# Antibody Fv designs against an HTH Mu-type domain-containing protein

The starting design is an antibody Fv that has no reliably predicted placement on its target, an HTH Mu-type domain-containing protein from Pseudomonadota. All structures and effects described here are model predictions, untested by experiment.

Target sequence: MPAPVREALAQRELTAAYESRPDYQRNDYLGWIAAAKLEVTRAKRLAQMLDELARGDVYMNMIWRRRVPVR

Starting design: VH: QVQLQESGPGLVKPSQTLSLTCSFSGFSSFDELLGVGWIRQPSGKGLEWLAHIDLDDDKSYNPSLKSRLTISKDTSKNQVSLKITSVTAADTAVYFCAHYIPPRNFFEYWGQGTLVTVSS VL: DIQMTQSTSSLSASVGDRVTITCRASQSISNYLNWYQQKPGKAVKLLIYYADYLFSGVPSRFSGSGSGTDYTLTISSLQQEDFATYFCQQGYSLPLTFGQGTKLEIK

The two are predicted to dock like this:
């Protein structure tokens, strides 16, 4: 995890929220932020991740609900 | 309430350029969509991904058609366009645009599709 | 390119039946597998993303499972409105590819 992303999570007290997400969401956020070509775009993507983590029920502008697998 | 609507020529002659437009609503701007993709379905056949574009103007094309495809956006009109050059009968299909989710490559909301026929 | 294979092109079942539709990838896709429903004259609908996550507004009778190369879509109690063609799609790598579709016909 890049230090700016780690620091932003800590600043917003969202580290636990991030770590509670499924592996695919965590990897997607980091890859998406890192893939930005412009710094302004990277900042927007980071802010979007933080806002979605704070809301808790959104992933990439899509309503998402935590699931406990049922067997 | 996201809605996407394809618009196209219906009929195109072989060797011409096919131009398609995706208009979207239920958002205040393209930034809320994250991305738009194009998928086609020839009659009685499966779905073929063609291209997608995100809000940073990052573009990806199906390599089997890459030299013939151009995707672009016009954020002032809430539109995304696809052009396919040098069309043949093999390009006859229903063309869909869809809300594309960049890091996971989902197609969340789709338009209803527009039929394009390539015929002499 | 990753080929997606739905070995069953057509499937018949009755209202109330439990139905499974299978999809196989030509290589591991790490659960980057999505399911779609297509009805004639209607927009395609996303049902399942990342193998087993239910998209918002999709009835809970739909579920996904699988890992690696083998994935399934399950309808636990088939309803009349579930008559459609179902496609899997991998989101692991470009080019994005779809299965050929499974047409579900209700007896």
């Amino acid at each position: 995890m890049p230090a700016p992303v780690r620091e932003a999570l800590a600043q917003r007290e969202l580290t636990a929220a991030y770590e509670s997400r499924p592996d695919y969401q965590r990897n997607d956020y980091l890859g998406w932020i890192a893939a930005a070509k412009l710094e302004v775009t990277r900042a927007k993507r980071l802010a979007q991740m933080l806002d979605e983590l704070a809301r808790g029920d959104v992933y990439m502008n899509m309503i998402w609900r935590r699931r406990v697998p049922v067997r | 309430q996201v809605q996407l609507q394809e618009s196209g020529p219906g009929l195109v002659k072989p060797s011409q350029t096919l131009s398609l437009t995706c208009s979207f609503s239920g958002f205040s701007s393209f930034d809320e969509l994250l991305g738009v993709g194009w998928i086609r379905q020839p009659s009685g056949k499966g779905l073929e991904w063609l291209a997608h574009i995100d809000l940073d103007d990052d573009k990806s094309y199906n390599p089997s058609l890459k030299s013939r495809l151009t995707i672009s956006k016009d954020t002032s009109k809430n539109q995304v366009s696809l052009k396919i050059t040098s069309v043949t009968a093999a390009d006859t299909a229903v063309y869909f645009c869809a809300h594309y989710i960049p890091p996971r490559n989902f197609f969340e909301y789709w338009g209803q599709g527009t039929l394009v026929t390539v015929s002499s | 390119d990753i080929q997606m294979t739905q070995s069953t092109s057509s499937l018949s079942a009755s209202v109330g039946d439990r139905v499974t539709i299978t999809c196989r990838a030509s290589q591991s896709i790490s659960n980057y597998l999505n399911w779609y429903q297509q009805k004639p004259g209607k927009a395609v609908k996303l049902l399942i993303y990342y193998a087993d996550y239910l998209f918002s507004g999709v009835p809970s009778r739909f579920s996904g499972s699988g890992s690696g190369t083998d994935y399934t879509l399950t309808i636990s109690s088939l309803q009349q409105e579930d008559f459609a063609t179902y496609f899997c799609q991998q989101g692991y790598s470009l080019p994005l590819t779809f299965g050929q579709g499974t047409k579900l016909e209700i007896k």

Binder residues are marked HC (heavy chain) or LC (light chain) and numbered sequentially along each chain. Each design is built on and compared with the template, the best design so far.

## CDR-H2, CDR-H3 and CDR-L2

Design 1 changes HC leucine 55 to threonine in CDR-H2 and LC tyrosine 53 to isoleucine in CDR-L2. With the pose uncertain, neither original residue has an assignable partner. The predicted effect is neutral, and the placement remains unresolved.

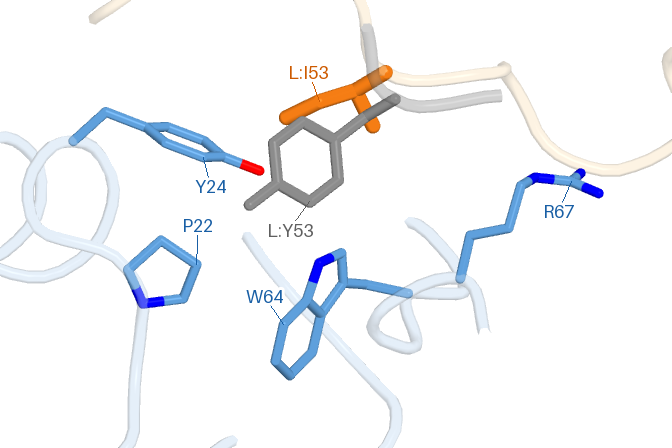
LC tyrosine 53 (gray) to isoleucine (orange), with target Pro22, Tyr24, Trp64 and Arg67 in blue. These views use one predicted model apiece and draw its polar contacts as dashes; the description keeps to bonds found in a majority of the models.

Design 2 takes HC arginine 104 to asparagine, removing a positive charge from CDR-H3. The prediction is essentially unchanged, and there is still no dependable pose to interpret.

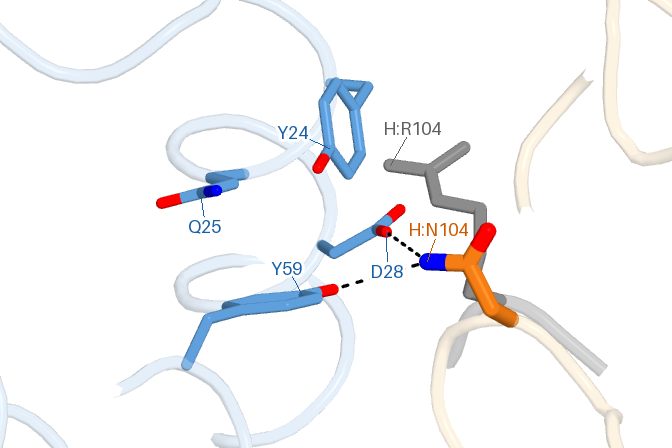
HC arginine 104 to asparagine, with target Tyr24, Gln25, Asp28 and Tyr59.

Design 3 makes two CDR-H2 replacements, HC aspartate 56 to tyrosine and HC aspartate 58 to tryptophan. Their predicted effect is negative. The loop may prefer small acids to bulky rings, though no reliable contacts are available to show why.

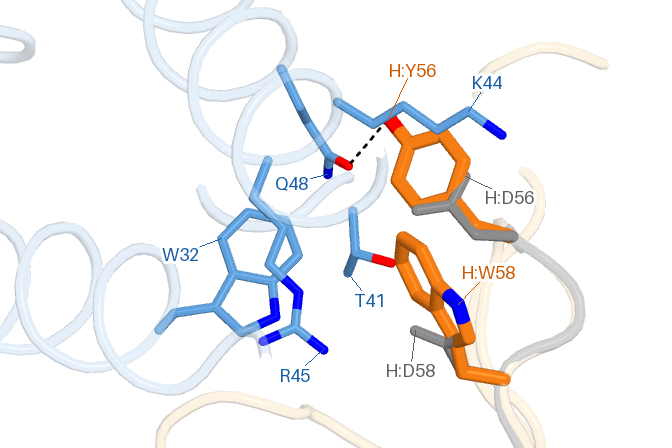
HC aspartate 56 to tyrosine and aspartate 58 to tryptophan, with the old binder overlaid on the new pose near target Trp32, Thr41, Lys44 and Arg45.

Design 4 changes HC leucine 55 to aspartate and, in CDR-H3, HC glutamate 108 to arginine. Neither old residue has defined contacts. The predicted effect is positive, and this design becomes the template. A pose now emerges: HC Asp55 forms a salt bridge with target Arg45, while HC Arg108 lies against target Met62 and hydrogen-bonds to the backbone of target Asn61. Better charge matching is a plausible reason, but the two contributions cannot be separated.

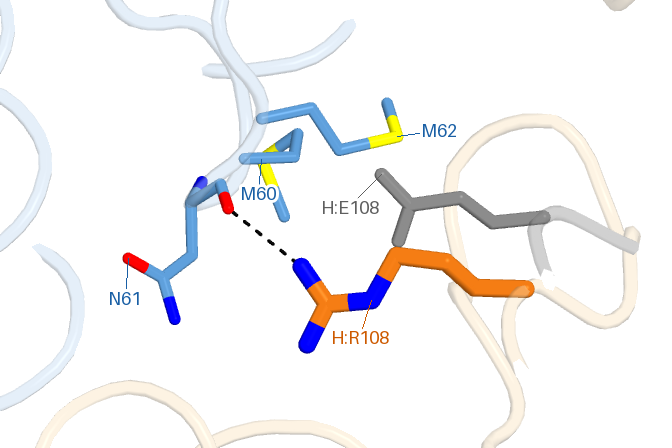
HC glutamate 108 to arginine, with target Met60, Asn61 and Met62.

Design 5 combines HC proline 103 to phenylalanine with LC aspartate 52 to serine. The CDR-H3 proline rests against target Asp28, Trp32 and Met60, and the CDR-L2 aspartate pairs with target Arg67. Here the predicted effect is negative. HC Phe103 touches target Asp28 and Gly31 but leaves Trp32 and Met60, and LC Ser52 only grazes target Arg67. HC Ile101 also loses target Met60, and HC Leu33 loses target Lys44 and Gln48. The large ring may not fit where the compact proline sits.

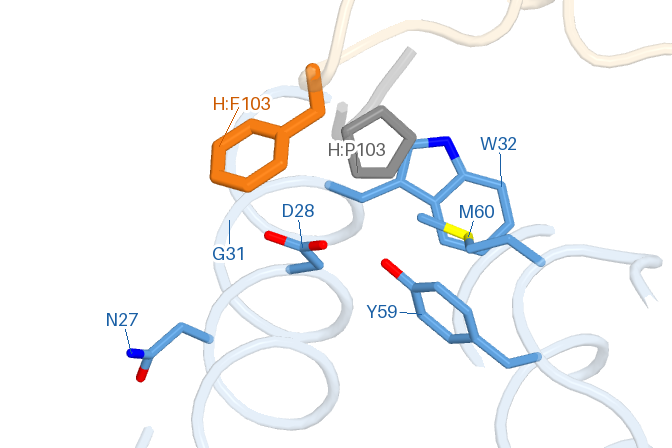
HC proline 103 to phenylalanine, with target Asp28, Gly31, Trp32 and Met60.

## Around target Asn61 and Met62

Design 6 changes HC aspartate 31 to asparagine in CDR-H1, where the aspartate hydrogen-bonds to target Asn61. The replacement has a positive predicted effect and is carried forward. HC Asn31 bonds to the same partner through its own backbone. HC Leu34 gains contact with target Met60 and HC Asp55 adds a salt bridge to target Lys44, while HC Phe30 loses target Gln48 and HC Leu33 loses target Lys44 and Gln48. Removing the charge may let the heavy chain settle differently.

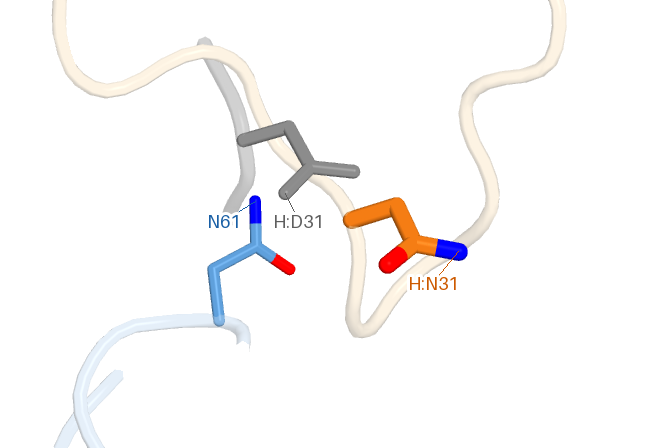
HC aspartate 31 to asparagine beside target Asn61, with the old binder overlaid on the new pose.

Design 7 takes LC tyrosine 49 to tryptophan and LC phenylalanine 55 to glutamine. The tyrosine, a framework residue, sits against target Tyr24, Tyr59 and Met62, and the CDR-L2 phenylalanine also meets Met62. The predicted effect is neutral, so the template stays. LC Trp49 keeps those partners and adds target Trp64, LC Gln55 scarcely reaches target Met62, and HC Arg104 stops packing against target Asp28. Another aromatic seems acceptable at LC position 49, although gains and losses could be cancelling.

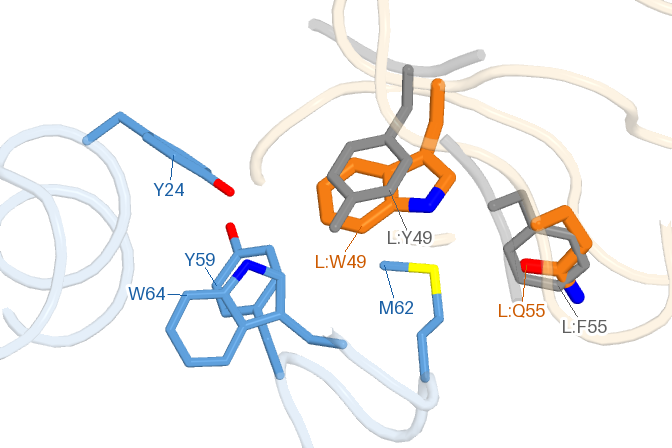
LC tyrosine 49 to tryptophan and phenylalanine 55 to glutamine, with target Tyr24, Tyr59, Met62 and Trp64.

Design 8 changes HC phenylalanine 106 to leucine in CDR-H3 and LC phenylalanine 55 to isoleucine. Both rings contact target Met62. Together the replacements have a positive predicted effect, and both enter the template. HC Leu106 stays against target Met62, LC Ile55 only brushes it, and HC Ile101 gains target Met60. HC Arg104 loses its packing against target Asp28, and HC Arg108 its hydrogen bond to the target Asn61 backbone. Smaller hydrophobic side chains may let CDR-H3 fit better around the methionines, but neither replacement is tested alone.

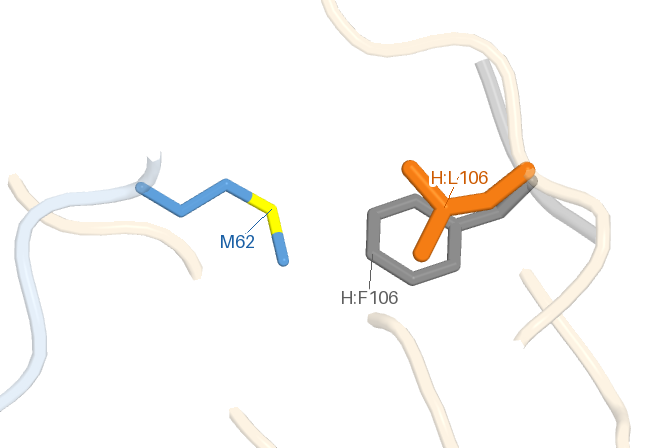
HC phenylalanine 106 to leucine, with target Met62.

Design 9 pairs HC asparagine 31 to glutamine with LC aspartate 52 to serine. In this template the asparagine only skims target Asn61, and the aspartate forms a salt bridge with target Arg67. The prediction hardly moves. The HC Gln31 backbone hydrogen-bonds to target Asn61, and LC Ser52 has no lasting contact. The salt bridge thus looks dispensable, which points to the proline replacement as the likelier problem in design 5.

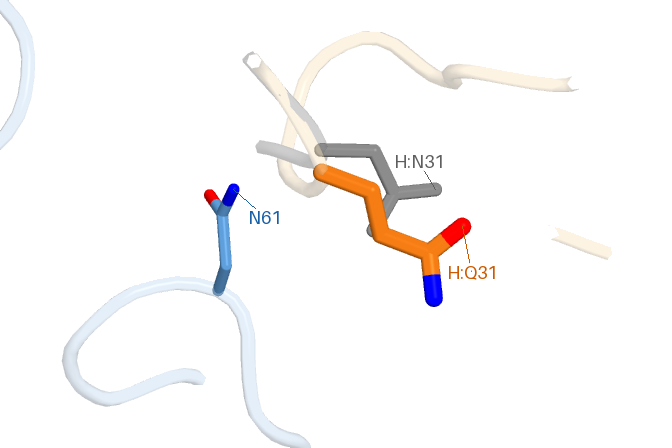
HC asparagine 31 to glutamine, with target Asn61.

Design 10 changes only HC asparagine 31 to glutamine, at that same marginal contact with target Asn61. The predicted effect is neutral, and the template keeps asparagine. The glutamine finds no steady partner, suggesting that design 6 owes more to losing the acid than to a particular amide contact.

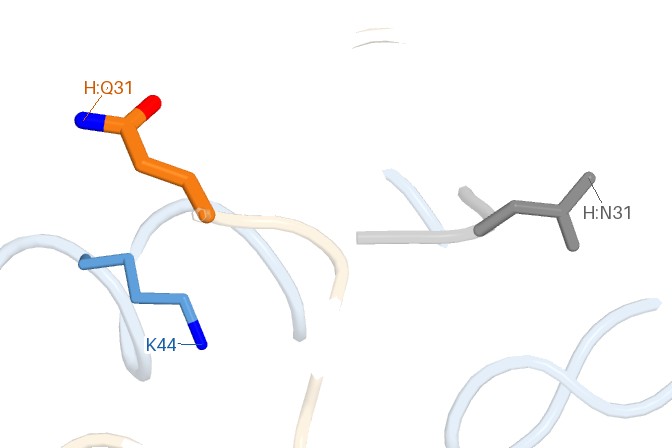
HC asparagine 31 to glutamine near target Lys44, with the old binder overlaid on the new pose.

## The basic patch, the aromatic patch and the rim

Design 11 changes HC aspartate 54 to asparagine and HC arginine 108 to glycine. The CDR-H2 aspartate forms a salt bridge with target Arg45, and the arginine leans on target Met62. A negative effect is predicted. HC Asn54 hardly reaches target Arg45 and HC Gly108 has no stable contact, although HC Asp58 gains packing against target Lys37 and the LC Asp52 backbone bonds to target Arg67. The lost charge pair, the lost packing or the flexibility of glycine could each be responsible.

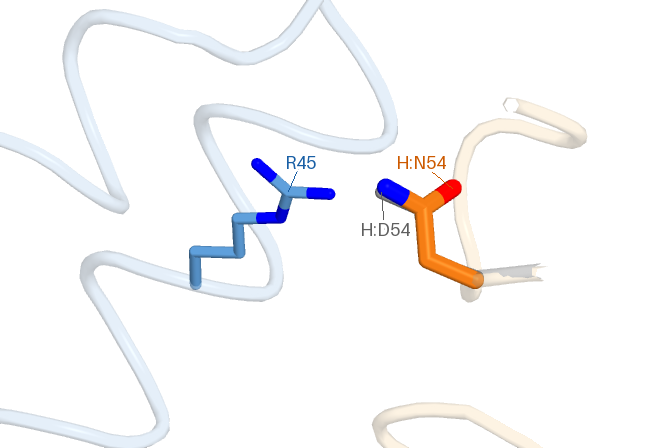
HC aspartate 54 to asparagine, with target Arg45.

Design 12 takes HC phenylalanine 30 to leucine and LC tyrosine 53 to leucine. The CDR-H1 phenylalanine touches target Arg55 and Val58, and the tyrosine touches target Tyr24. Overall the predicted effect is neutral. HC Leu30 has no persistent contact, while LC Leu53 still meets target Tyr24, so neither ring appears essential.

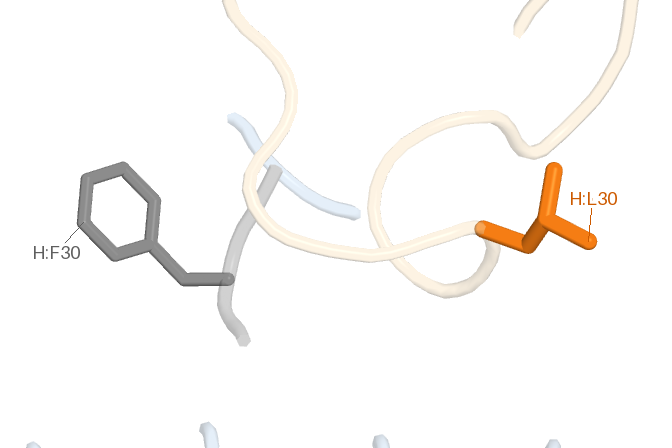
HC phenylalanine 30 to leucine, with the old binder overlaid on the new pose and no target residue close enough to draw.

Design 13 changes LC tyrosine 49 to asparagine. The tyrosine hydrogen-bonds to target Tyr24 and nestles among target Tyr24, Tyr59 and Met62. The predicted effect is strongly negative. LC Asn49 retains only a glancing contact with target Tyr24. A short polar side chain probably cannot cover this largely hydrophobic surface as tyrosine or tryptophan does.

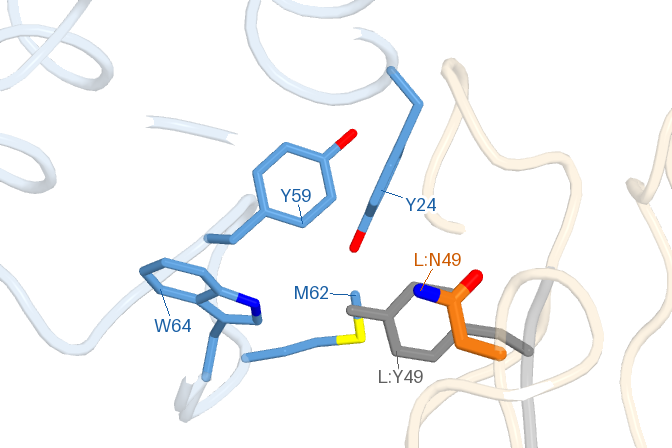
LC tyrosine 49 to asparagine, with target Tyr24, Tyr59, Met62 and Trp64.

Design 14 combines HC leucine 33 to valine with HC aspartate 56 to arginine. The CDR-H1 leucine just grazes target Lys44. The aspartate tucks against target Ala36, Lys37 and Thr41, hydrogen-bonding to Thr41 and to the backbone of target Lys37 and Leu38. This pair has a large negative predicted effect. HC Arg56 still touches target Lys37 and Thr41, but loses the hydrogen bonds and brings its positive charge close to the lysine. HC Val33 has no steady partner, and HC Ile101 loses target Met60. The arginine is the likelier cause, since it cannot accept backbone hydrogen bonds as a carboxylate does, though it is not tested alone.

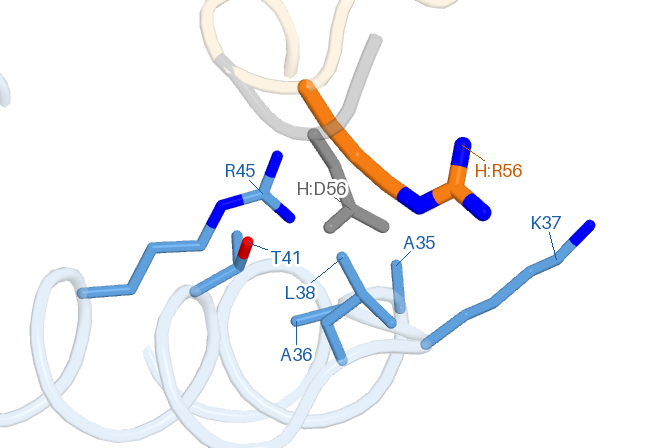
HC aspartate 56 to arginine, with target Ala36, Lys37, Leu38 and Thr41.

Design 15 changes HC glutamate 32 to histidine and LC tyrosine 49 to valine. The CDR-H1 glutamate lies against target Lys44 in a salt bridge, and its backbone bonds to target Asn61. The tyrosine covers target Tyr24, Tyr59 and Met62. The predicted effect is negative. HC His32 keeps only the backbone bond, and LC Val49 merely brushes target Met62. Hydrophobicity without a ring seems insufficient at LC position 49, although the glutamate's lost contacts may contribute.

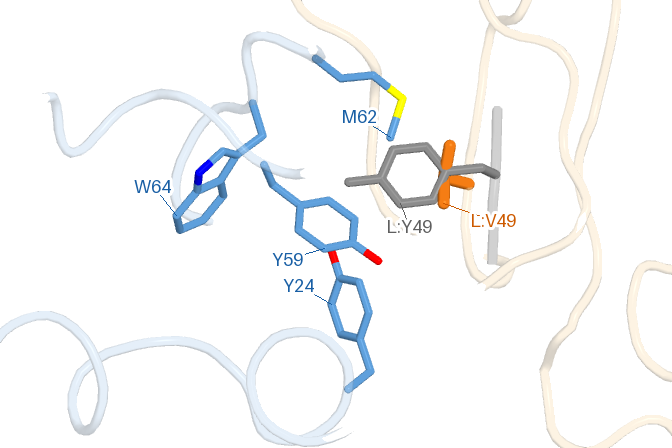
LC tyrosine 49 to valine, with target Tyr24, Tyr59, Met62 and Trp64.

Design 16 changes only HC phenylalanine 30 to leucine, removing the ring that meets target Arg55 and Val58. No appreciable effect is predicted. The leucine makes no lasting contact, and HC Glu32 loses its salt bridge to target Lys44, so both interactions appear to matter little.

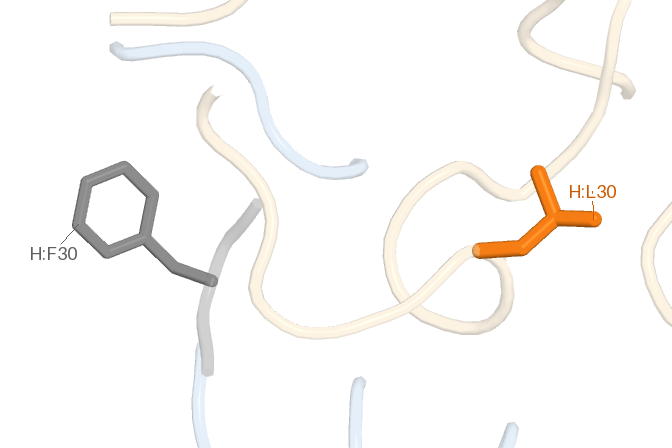
HC phenylalanine 30 to leucine, with the old binder superposed on the new pose and no target residue within drawing range.

## The whole interface

Design 8 is the best overall and is predicted to be far better than the start. It carries HC aspartate 31 to asparagine, HC leucine 55 to aspartate, HC phenylalanine 106 to leucine, HC glutamate 108 to arginine and LC phenylalanine 55 to isoleucine, and its interface is modelled with confidence.

Sequence of design 8: VH: QVQLQESGPGLVKPSQTLSLTCSFSGFSSFNELLGVGWIRQPSGKGLEWLAHIDDDDDKSYNPSLKSRLTISKDTSKNQVSLKITSVTAADTAVYFCAHYIPPRNLFRYWGQGTLVTVSS VL: DIQMTQSTSSLSASVGDRVTITCRASQSISNYLNWYQQKPGKAVKLLIYYADYLISGVPSRFSGSGSGTDYTLTISSLQQEDFATYFCQQGYSLPLTFGQGTKLEIK

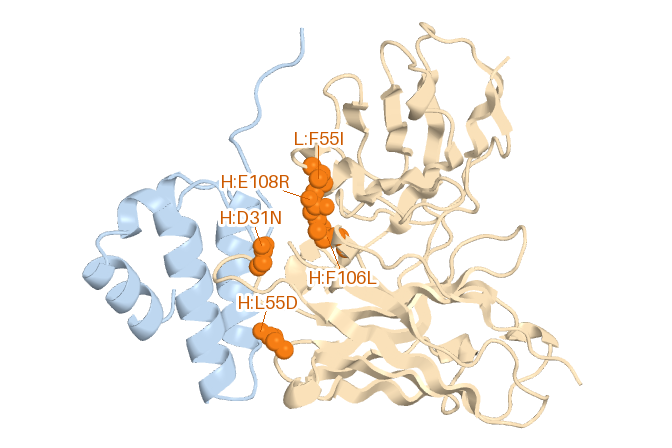
The whole complex, with the target in pale blue, the binder in pale orange and side chains that differ from the start as orange spheres.

The predictions favor an acidic CDR-H2 facing the target's basic patch. HC Asp54, Asp55 and Asp58 between them pair with target Lys37, Lys44 and Arg45, while HC Asp56 hydrogen-bonds to the target backbone and Thr41. They also favor a large aromatic at LC position 49 against target Tyr24, Tyr59 and Met62. Between these patches, compact hydrophobic residues (HC Leu34, Ile101, Pro103 and Leu106) cover target Trp32, Met60 and Met62, with HC Arg108 alongside and a neutral amide preferred to aspartate at HC position 31.

HC position 30 and LC positions 52 and 53 appear more forgiving. The clearest thing to avoid is a small side chain at LC position 49. Designs with paired replacements also argue against positive charge or bulky rings in place of the CDR-H2 acids, a large ring at HC position 103, and giving up HC Asp54 and Arg108 together.